# Designing a minibinder for shikimate kinase

The target is shikimate kinase from Suicoccus acidiformans.

Target sequence: MVMMKNIVLIGLPGSGKSTLGKLLADELNCTYYDMDCVIEDNLNQSIISIFKDKGEAYFREIEYNVADKITKHNQASVIATGGGVVTMQKTMVVLKENGYTIFLNRPLNKIYADIETKNRPLLRDNIFRLESLYNQRIHLYREYADYIIDNNGEINNCLDKLIEVSNKILLANT

Starting binder: MTAEEELKQAVIEVAARRRADGDPDDALSFDLWDQLERYARRLGMEDDRKIAELIDEYAYGPPF

Computed backbone of the complex, before any changes:
Amino acid sequence: MVMMKNIVLIGLPGSGKSTLGKLLADELNCTYYDMDCVIEDNLNQSIISIFKDKGEAYFREIEYNVADKITKHNQASVIATGGGVVTMQKTMVVLKENGYTIFLNRPLNKIYADIETKNRPLLRDNIFRLESLYNQRIHLYREYADYIIDNNGEINNCLDKLIEVSNKILLANT
Amino acid sequence: MTAEEELKQAVIEVAARRRADGDPDDALSFDLWDQLERYARRLGMEDDRKIAELIDEYAYGPPF
């Protein structure tokens, strides 16, 4: 409906936000935004270039500006966010005022399995870093989430649940 | 510069920026590791194993 809010996916890197977000938008026949891609397209610059030139704090300000702009559109969209978006309260305020947030909770062992398929030599250090990131952010994901969906590795089951929750959101706002 | 050389340089510079901005013991977070992989693909690299090896080599030095 015209007054409907966005569906905002939050979660760790590797939780499936972009893959499931695009599939969800296709099923709902609505616009899909990947915030990292929008940032890079708007600035004609990679996020890595922004980090190395200006640092993380500057990147988080840009992330806020993009979130503010894309959520002011008049139609429901599916928005996949970066894993660190929850660290900036003002960005989350904008996303939640104009949308319902869904935390895609992919178990760490499933994210580890994805890393192992890449055959990385420092897997142990990446496990520690992912656990550290999880510990730093899990309370934020849970605090900001309107809904929590487990992504236990069955993409079709996760997508079906995501569609079900999204349809409830859409119906509640008619 | 080749995509490979651009990735190597980006890893070095991101790691250096984190050290300049913060913790002297700082290493790449998993968040930045993920962004570096996205960057590599934007450069046209397709080999996941090669990408991971390059990031690992220039962020952390040789194994161990």

Every structure and binding effect described here is predicted by computation rather than measured.

## Step 1: L32->T and Y39->N

Q: Do the binder swaps L32->T and Y39->N raise predicted binding?

A: They don't; they lower it sharply, and no reliable complex emerges. In the starting design, L32 and Y39 on helix 2 rest against the target's F51 and I48. Smaller polar side chains probably cover this greasy patch poorly. The starting design remains the parent, the best so far.

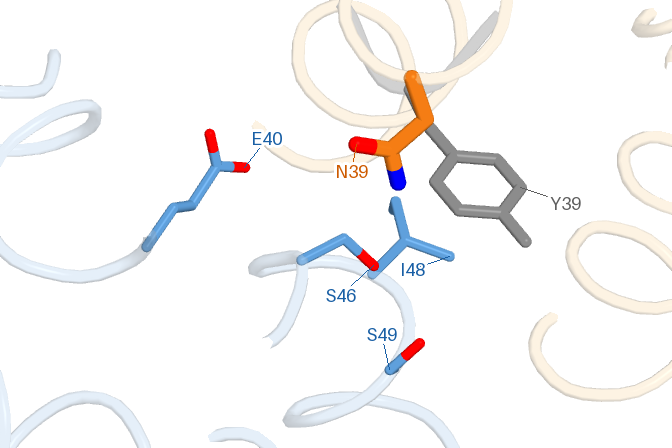
Y39->N overlaid on the parent's pose near target S46 and I48, with the old side chain gray, the new orange and the target blue. In every panel, a dashed line is a polar contact in that particular model; only those that persist from model to model count as bonds in the text.

## Step 2: F30->Y and D56->E

Q: Is the interaction likely to be reinforced by F30->Y and D56->E?

A: No, it is likely left as is, so the parent stays. The helix 2 ring at 30 keeps the target's P13 and L130 but trades I115 and L133 for R129. On helix 3, E56 reaches target L123, where D56 only grazed L122.

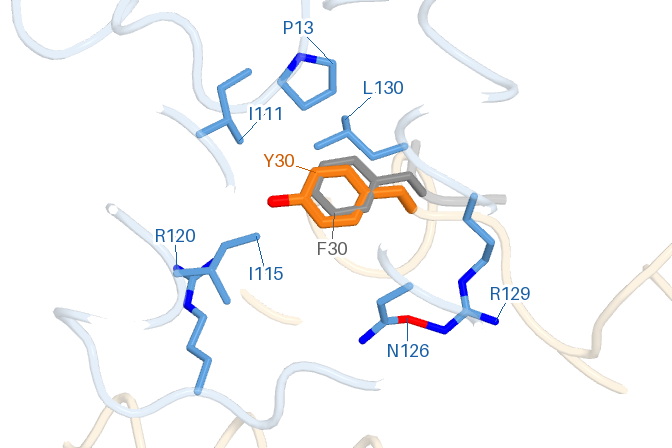
F30->Y among target P13, I115, R129 and L130.

## Step 3: D34->E and Q35->Y

Q: What's the predicted effect of D34->E and Q35->Y on binding?

A: Positive, and this becomes the parent. Either acid at 34 lies against target P13. Y35 preserves glutamine's hydrogen bond to target D36 and its contacts with I47 and I48, and also leans on D36. A ring with a polar tip plausibly suits this mixed surface, though the swaps aren't tested separately.

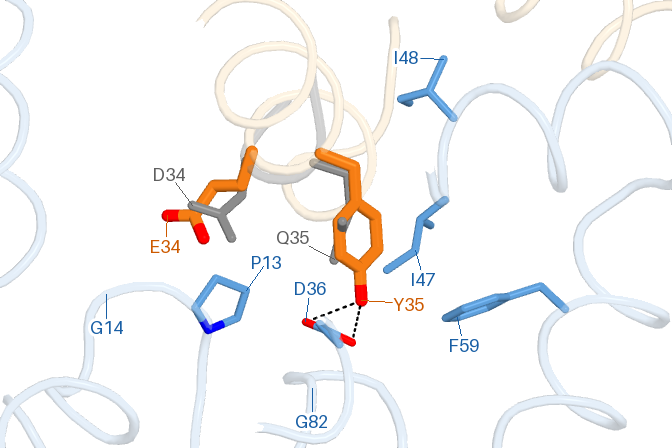
Q35->Y and D34->E beside target P13, D36, I47 and I48.

## Step 4: F30->Y and W33->I

Q: Are F30->Y and W33->I tolerated without loss of predicted affinity?

A: Yes, and it even improves, so both carry forward. Y30 gives up target I115 and L133 and picks up N126. Next along the helix, I33 settles against target R129, which tryptophan only brushed. Since Y30 brought no gain in step 2, the compact isoleucine, or the pairing, may be what helps.

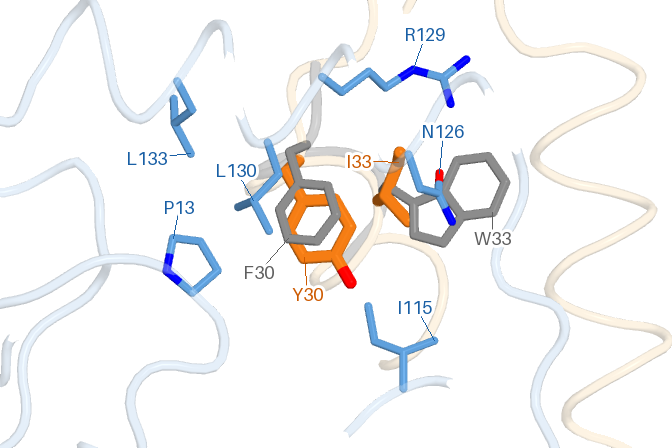
F30->Y and W33->I near target P13, N126, R129 and L130.

## Step 5: A10->L and E34->Q

Q: Say whether A10->L and E34->Q raise modelled binding.

A: They don't; it is flat, and neither is kept. L10 on helix 1 reaches target I48 and K52, while Q34 still meets P13. The binder's R38 stops resting on target E40. The charge at 34 appears dispensable.

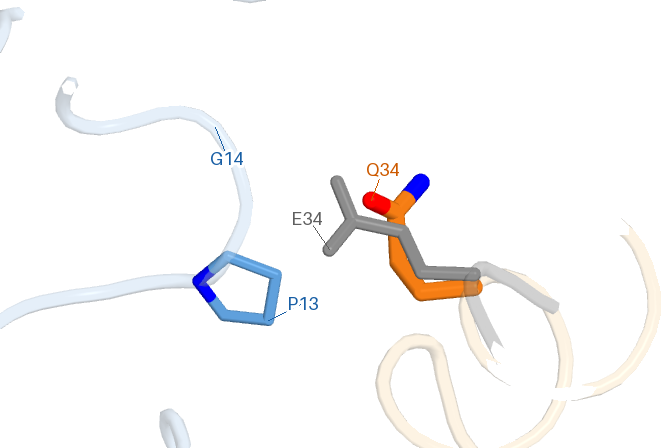
E34->Q beside target P13 and G14.

## Step 6: Y39->M, R41->P and Y60->Q

Q: Are Y39->M, R41->P and Y60->Q likely to reinforce the interaction?

A: No, they likely undermine it severely, leaving no dependable pose. In the parent, Y39 covers target S46 and I48, while Y60 hardly meets the target. R41 sits unfavorably near target R120, but proline there probably disrupts helix 2, outweighing any relief from repulsion.

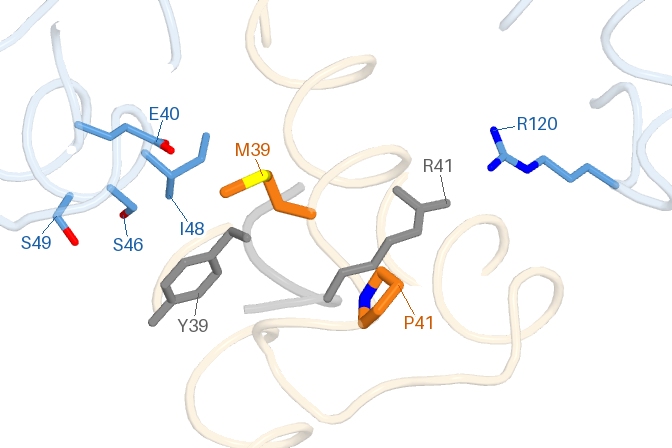
Y39->M and R41->P overlaid on the parent's pose near target S46, I48 and R120.

## Step 7: D31->A and A52->Y

Q: What's the computed effect of D31->A and A52->Y on binding?

A: Strongly negative. A31 cannot make the salt bridge from helix 2 to target R137. On helix 3, Y52 meets target L123 where alanine met P121, and the binder's I33 comes away from target R129. Either the missing charge or the added bulk could be responsible.

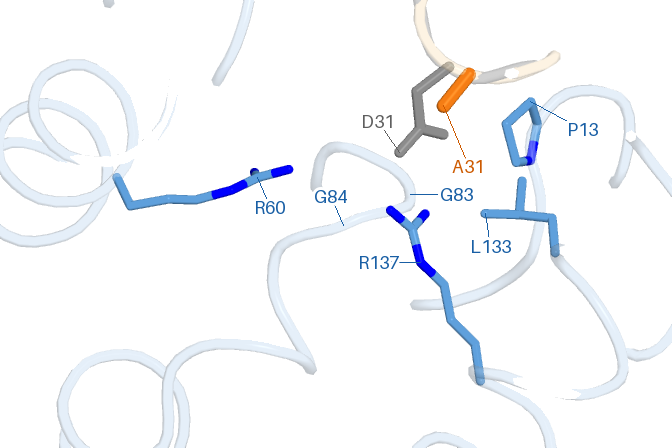
D31->A near target R60, L133 and R137.

## Step 8: E13->K, Y30->G and E34->D

Q: Does predicted affinity survive E13->K, Y30->G and E34->D?

A: No, much of it is lost. G30 abandons the ring's contacts with target P13, N126, R129 and L130, and glycine may also loosen the helix. K13 forfeits helix 1's salt bridge to target K52. D34 still touches target P13, making it the least likely culprit.

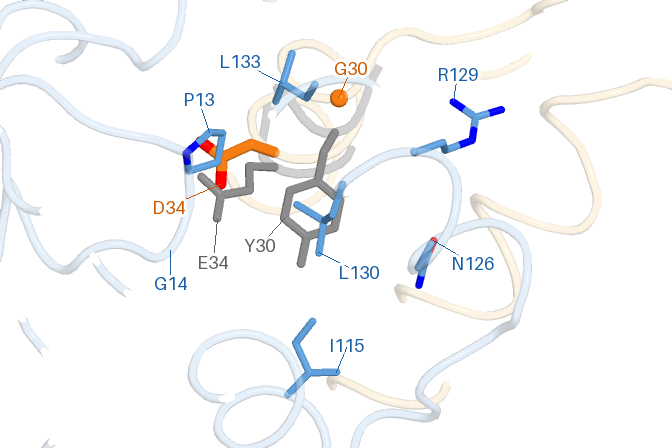
Y30->G and E34->D near target P13, N126, R129 and L130.

## Step 9: D21->H, L28->D and D56->P

Q: Say whether D21->H, L28->D and D56->P raise predicted binding.

A: They don't; it falls steeply, with no trustworthy placement of the binder. The parent's D21 is peripheral, but its loop residue L28 makes a backbone hydrogen bond to target R129, and D56 touches target L123. Aspartate might reshape that loop, and proline might break helix 3.

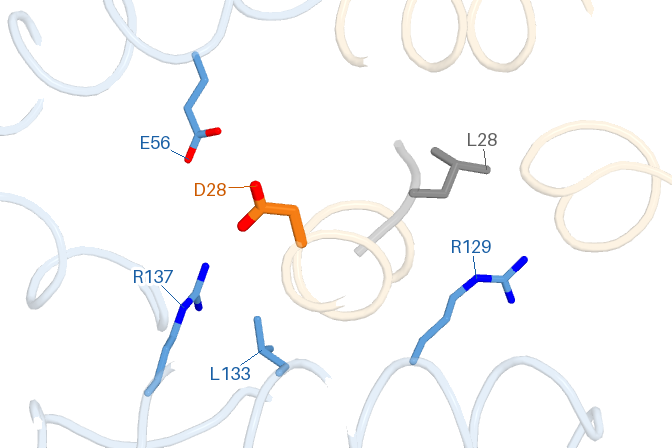
L28->D overlaid on the parent's pose near target R129, L133 and R137.

## Step 10: D56->E and Y60->G

Q: Is the interaction likely to be reinforced by D56->E and Y60->G?

A: No, it is likely unchanged, and the parent stands. The longer E56 gains a salt bridge to target R129 but stays close to the negative D125, which may offset it. Glycine at 60, in the binder's tail, removes only glancing contacts.

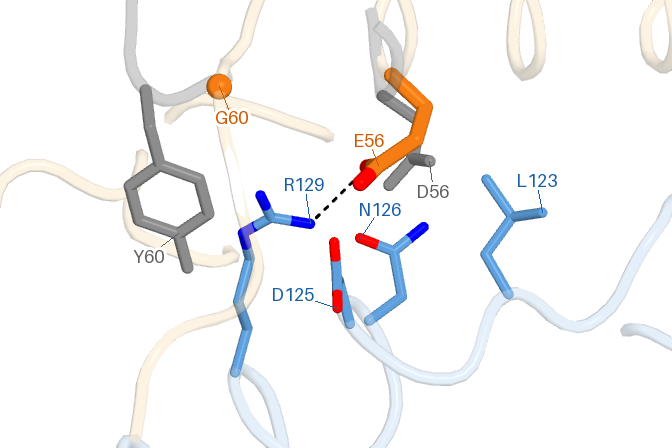
D56->E and Y60->G near target L123, D125 and R129.

## Step 11: D23->E and Y35->A

Q: What's the predicted effect of D23->E and Y35->A on binding?

A: Heavily negative. A35 still touches target I47 and I48 but loses F51 and the hydrogen bond to D36. In the binder's loop, D23 had no steady partner, whereas E23 approaches the like charge of target E56. Lost packing and new repulsion may both contribute.

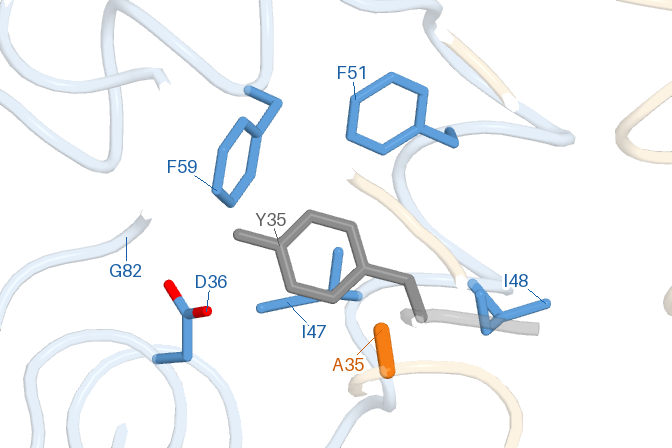
Y35->A beside target D36, I47, I48 and F51.

## Step 12: Y39->H, R42->D and D48->E

Q: Are Y39->H, R42->D and D48->E tolerated without loss of modelled affinity?

A: No, the loss is large. H39 holds target I48 but not S46, and reversing the charge at 42 removes a salt bridge to target E40. On helix 3, E48 only skims target R120, which D48 lay against. With three contacts weakened together, blame can't be assigned.

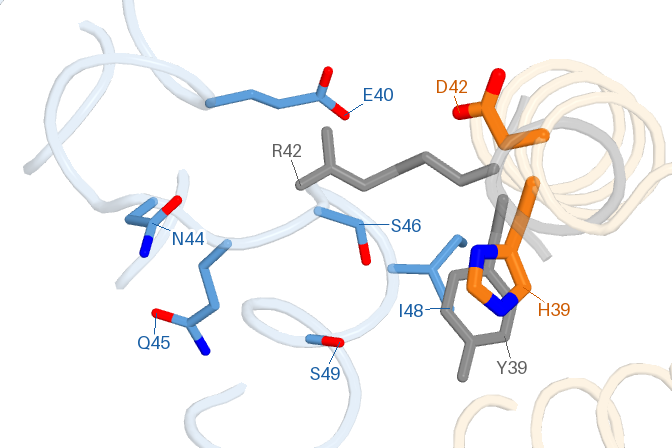
Y39->H and R42->D near target E40, S46 and I48.

## Step 13: E34->V and A52->Y

Q: Do E34->V and A52->Y raise predicted binding?

A: They don't; it stays level, and both are set aside. V34 touches target P13 as glutamate did, and Y52 adds target R120 to alanine's contact with P121. This points toward D31->A as the trouble in step 7, although the tyrosine sat differently there.

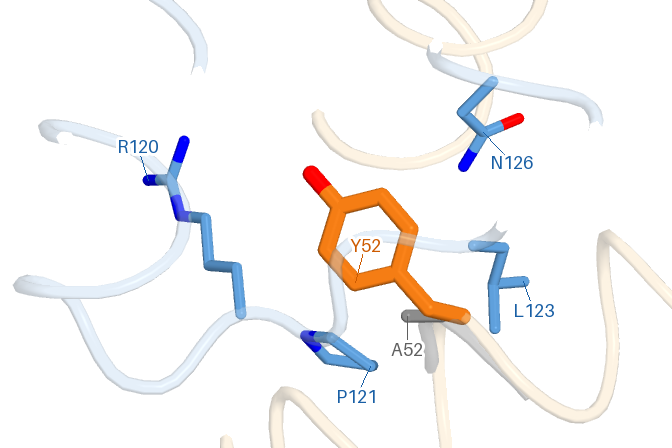
A52->Y near target R120, P121 and L123.

## Step 14: D26->L, Y30->K and Y35->M

Q: Are D26->L, Y30->K and Y35->M likely to strengthen the interaction?

A: No, they likely weaken it badly, and no convincing complex forms. The parent's loop residue D26 has no steady partner, but its two tyrosines span the target from P13 and L130 to D36 and I48. Flexible chains probably replace these rings poorly, and lysine brings positive charge toward target R129.

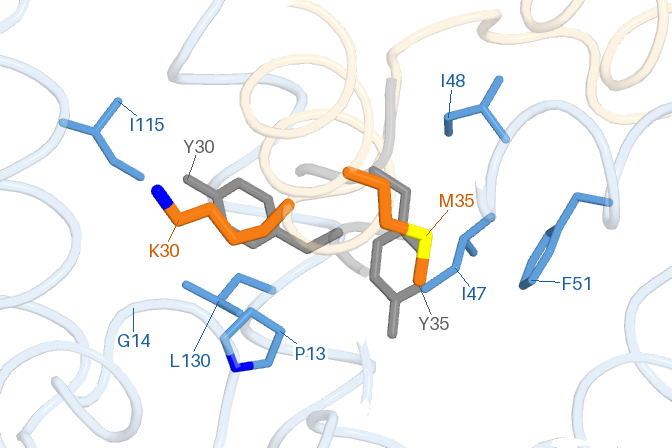
Y30->K and Y35->M near target P13, I47, I48 and L130.

## Step 15: E37->A and A59->E

Q: What's the computed effect of E37->A and A59->E on binding?

A: Positive, giving a new parent. On helix 2, A37 exchanges a salt bridge to target R120 for nonpolar contact with L122. On helix 3, E59 forms a salt bridge to target R129, which alanine scarcely reached. The binder's D56 also escapes repulsion from target D125. Together these seem to outweigh the lost bridges, which include binder R18 to target E56.

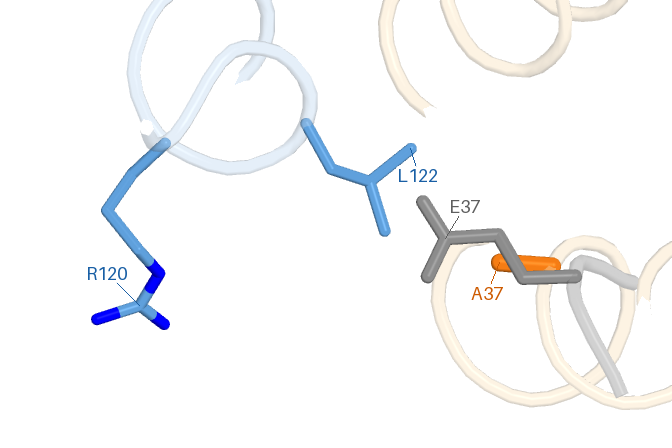
E37->A beside target R120 and L122.

## Step 16: S29->T, L36->F and D48->E

Q: Are S29->T, L36->F and D48->E tolerated without loss of predicted affinity?

A: Yes, it even rises, and all three carry forward. T29 in the loop grazes target R129 and L133, and F36 keeps leucine's contact with target I48. Where D48 touched only target P121, E48 also bridges to R120 and hydrogen-bonds to the L122 backbone. It made neither bond in step 12, so its value probably depends on its neighbors. The gain comes despite lost salt bridges from binder E13 and D31 to target K52 and R60.

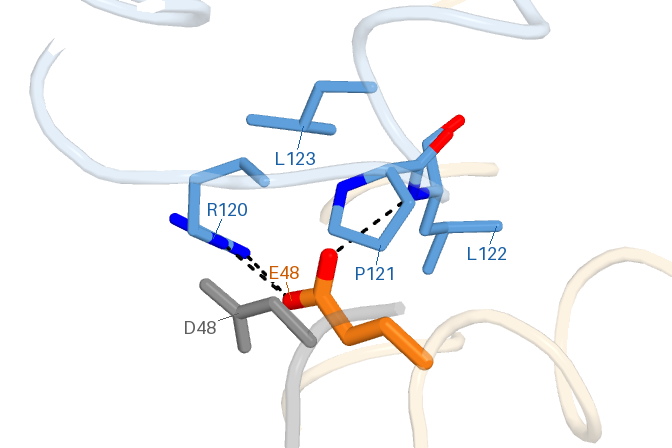
D48->E against target R120, P121 and L122.

## Step 17: E5->D and Y60->N

Q: Say whether E5->D and Y60->N raise modelled binding.

A: They don't; it is flat, so the parent stays. Neither position, on helix 1 or in the tail, holds a lasting target contact before or after, which fits the indifference.

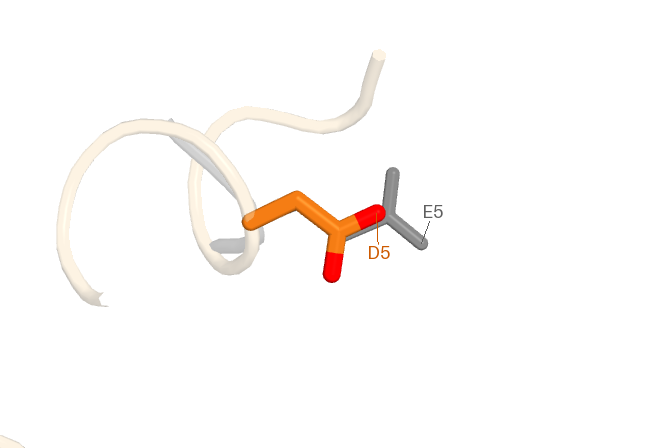
E5->D, with no target residue close enough to draw.

## Step 18: I12->V, R49->E and L54->I

Q: Is the interaction likely to be reinforced by I12->V, R49->E and L54->I?

A: No, it is likely undermined. E49 keeps target P121 and ends arginine's repulsion with R124, yet the binder's neighboring E48 loses its hold on target L122. Positions 12 and 54 make no steady target contact, so any effect of theirs may act through the binder's fold.

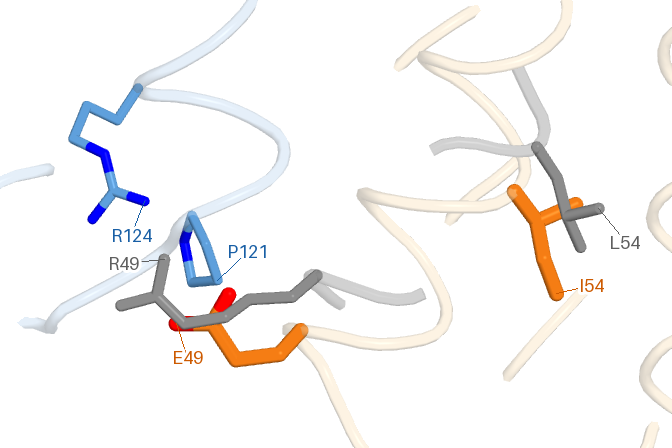
R49->E and L54->I with target P121 and R124.

## Step 19: P24->D, R49->E and L54->I

Q: What's the predicted effect of P24->D, R49->E and L54->I on binding?

A: Negative. Loop position 24 stays clear of the target and E49 still touches target P121, but E48 again lets go of target L122 and also packs less against R120. The repeat suggests that R49->E, L54->I or both unsettle helix 3.

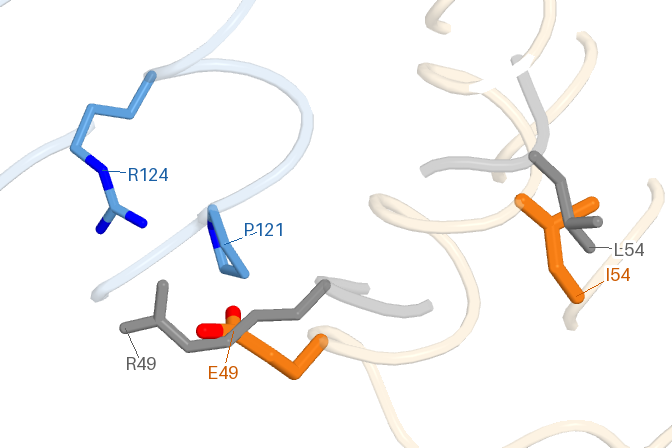
R49->E and L54->I near target P121 and R124.

## What this target wants

The best design comes from step 16 and is predicted to bind far better than the start, with a confidently modelled interface. It carries S29->T, F30->Y, W33->I, D34->E, Q35->Y, L36->F, E37->A, D48->E and A59->E.

Final binder: MTAEEELKQAVIEVAARRRADGDPDDALTYDLIEYFARYARRLGMEDERKIAELIDEYEYGPPF

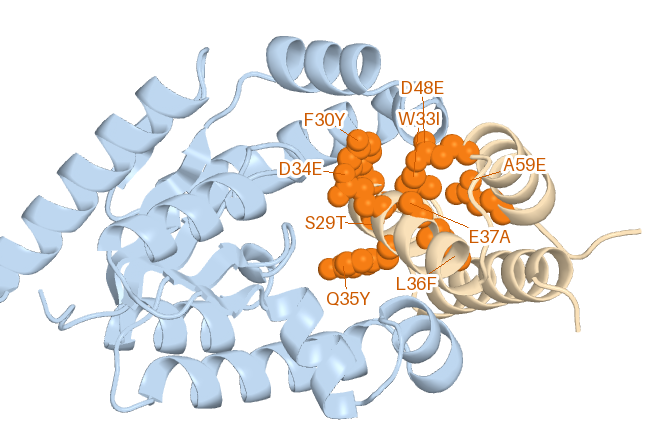
The final complex, with the target pale blue, the binder pale orange and the changed side chains as orange spheres.

The predictions favor an interface built on helix 2. They prefer an aromatic ring at 30 against target P13 and L130, and tyrosine at 35 against target D36, I47 and I48. Binder L32, F36 and Y39 cover the target's hydrophobic I48 and F51, while I33 fits against L122, N126 and R129.

Around that core, they favor acids facing the target's arginines: D31 for R137, E48 for R120 and E59 for R129. Binder arginines at 38 and 42 suit target E40, and R17 hydrogen-bonds to the target backbone. Positions 34 and 60 accept varied side chains.

The predictions disfavor variants that strip the rings at 30, 35 or 39, remove the acid at 31, put proline in a helix, or loosen E48's grip on target L122. Because every swap comes with others, these preferences remain inferences.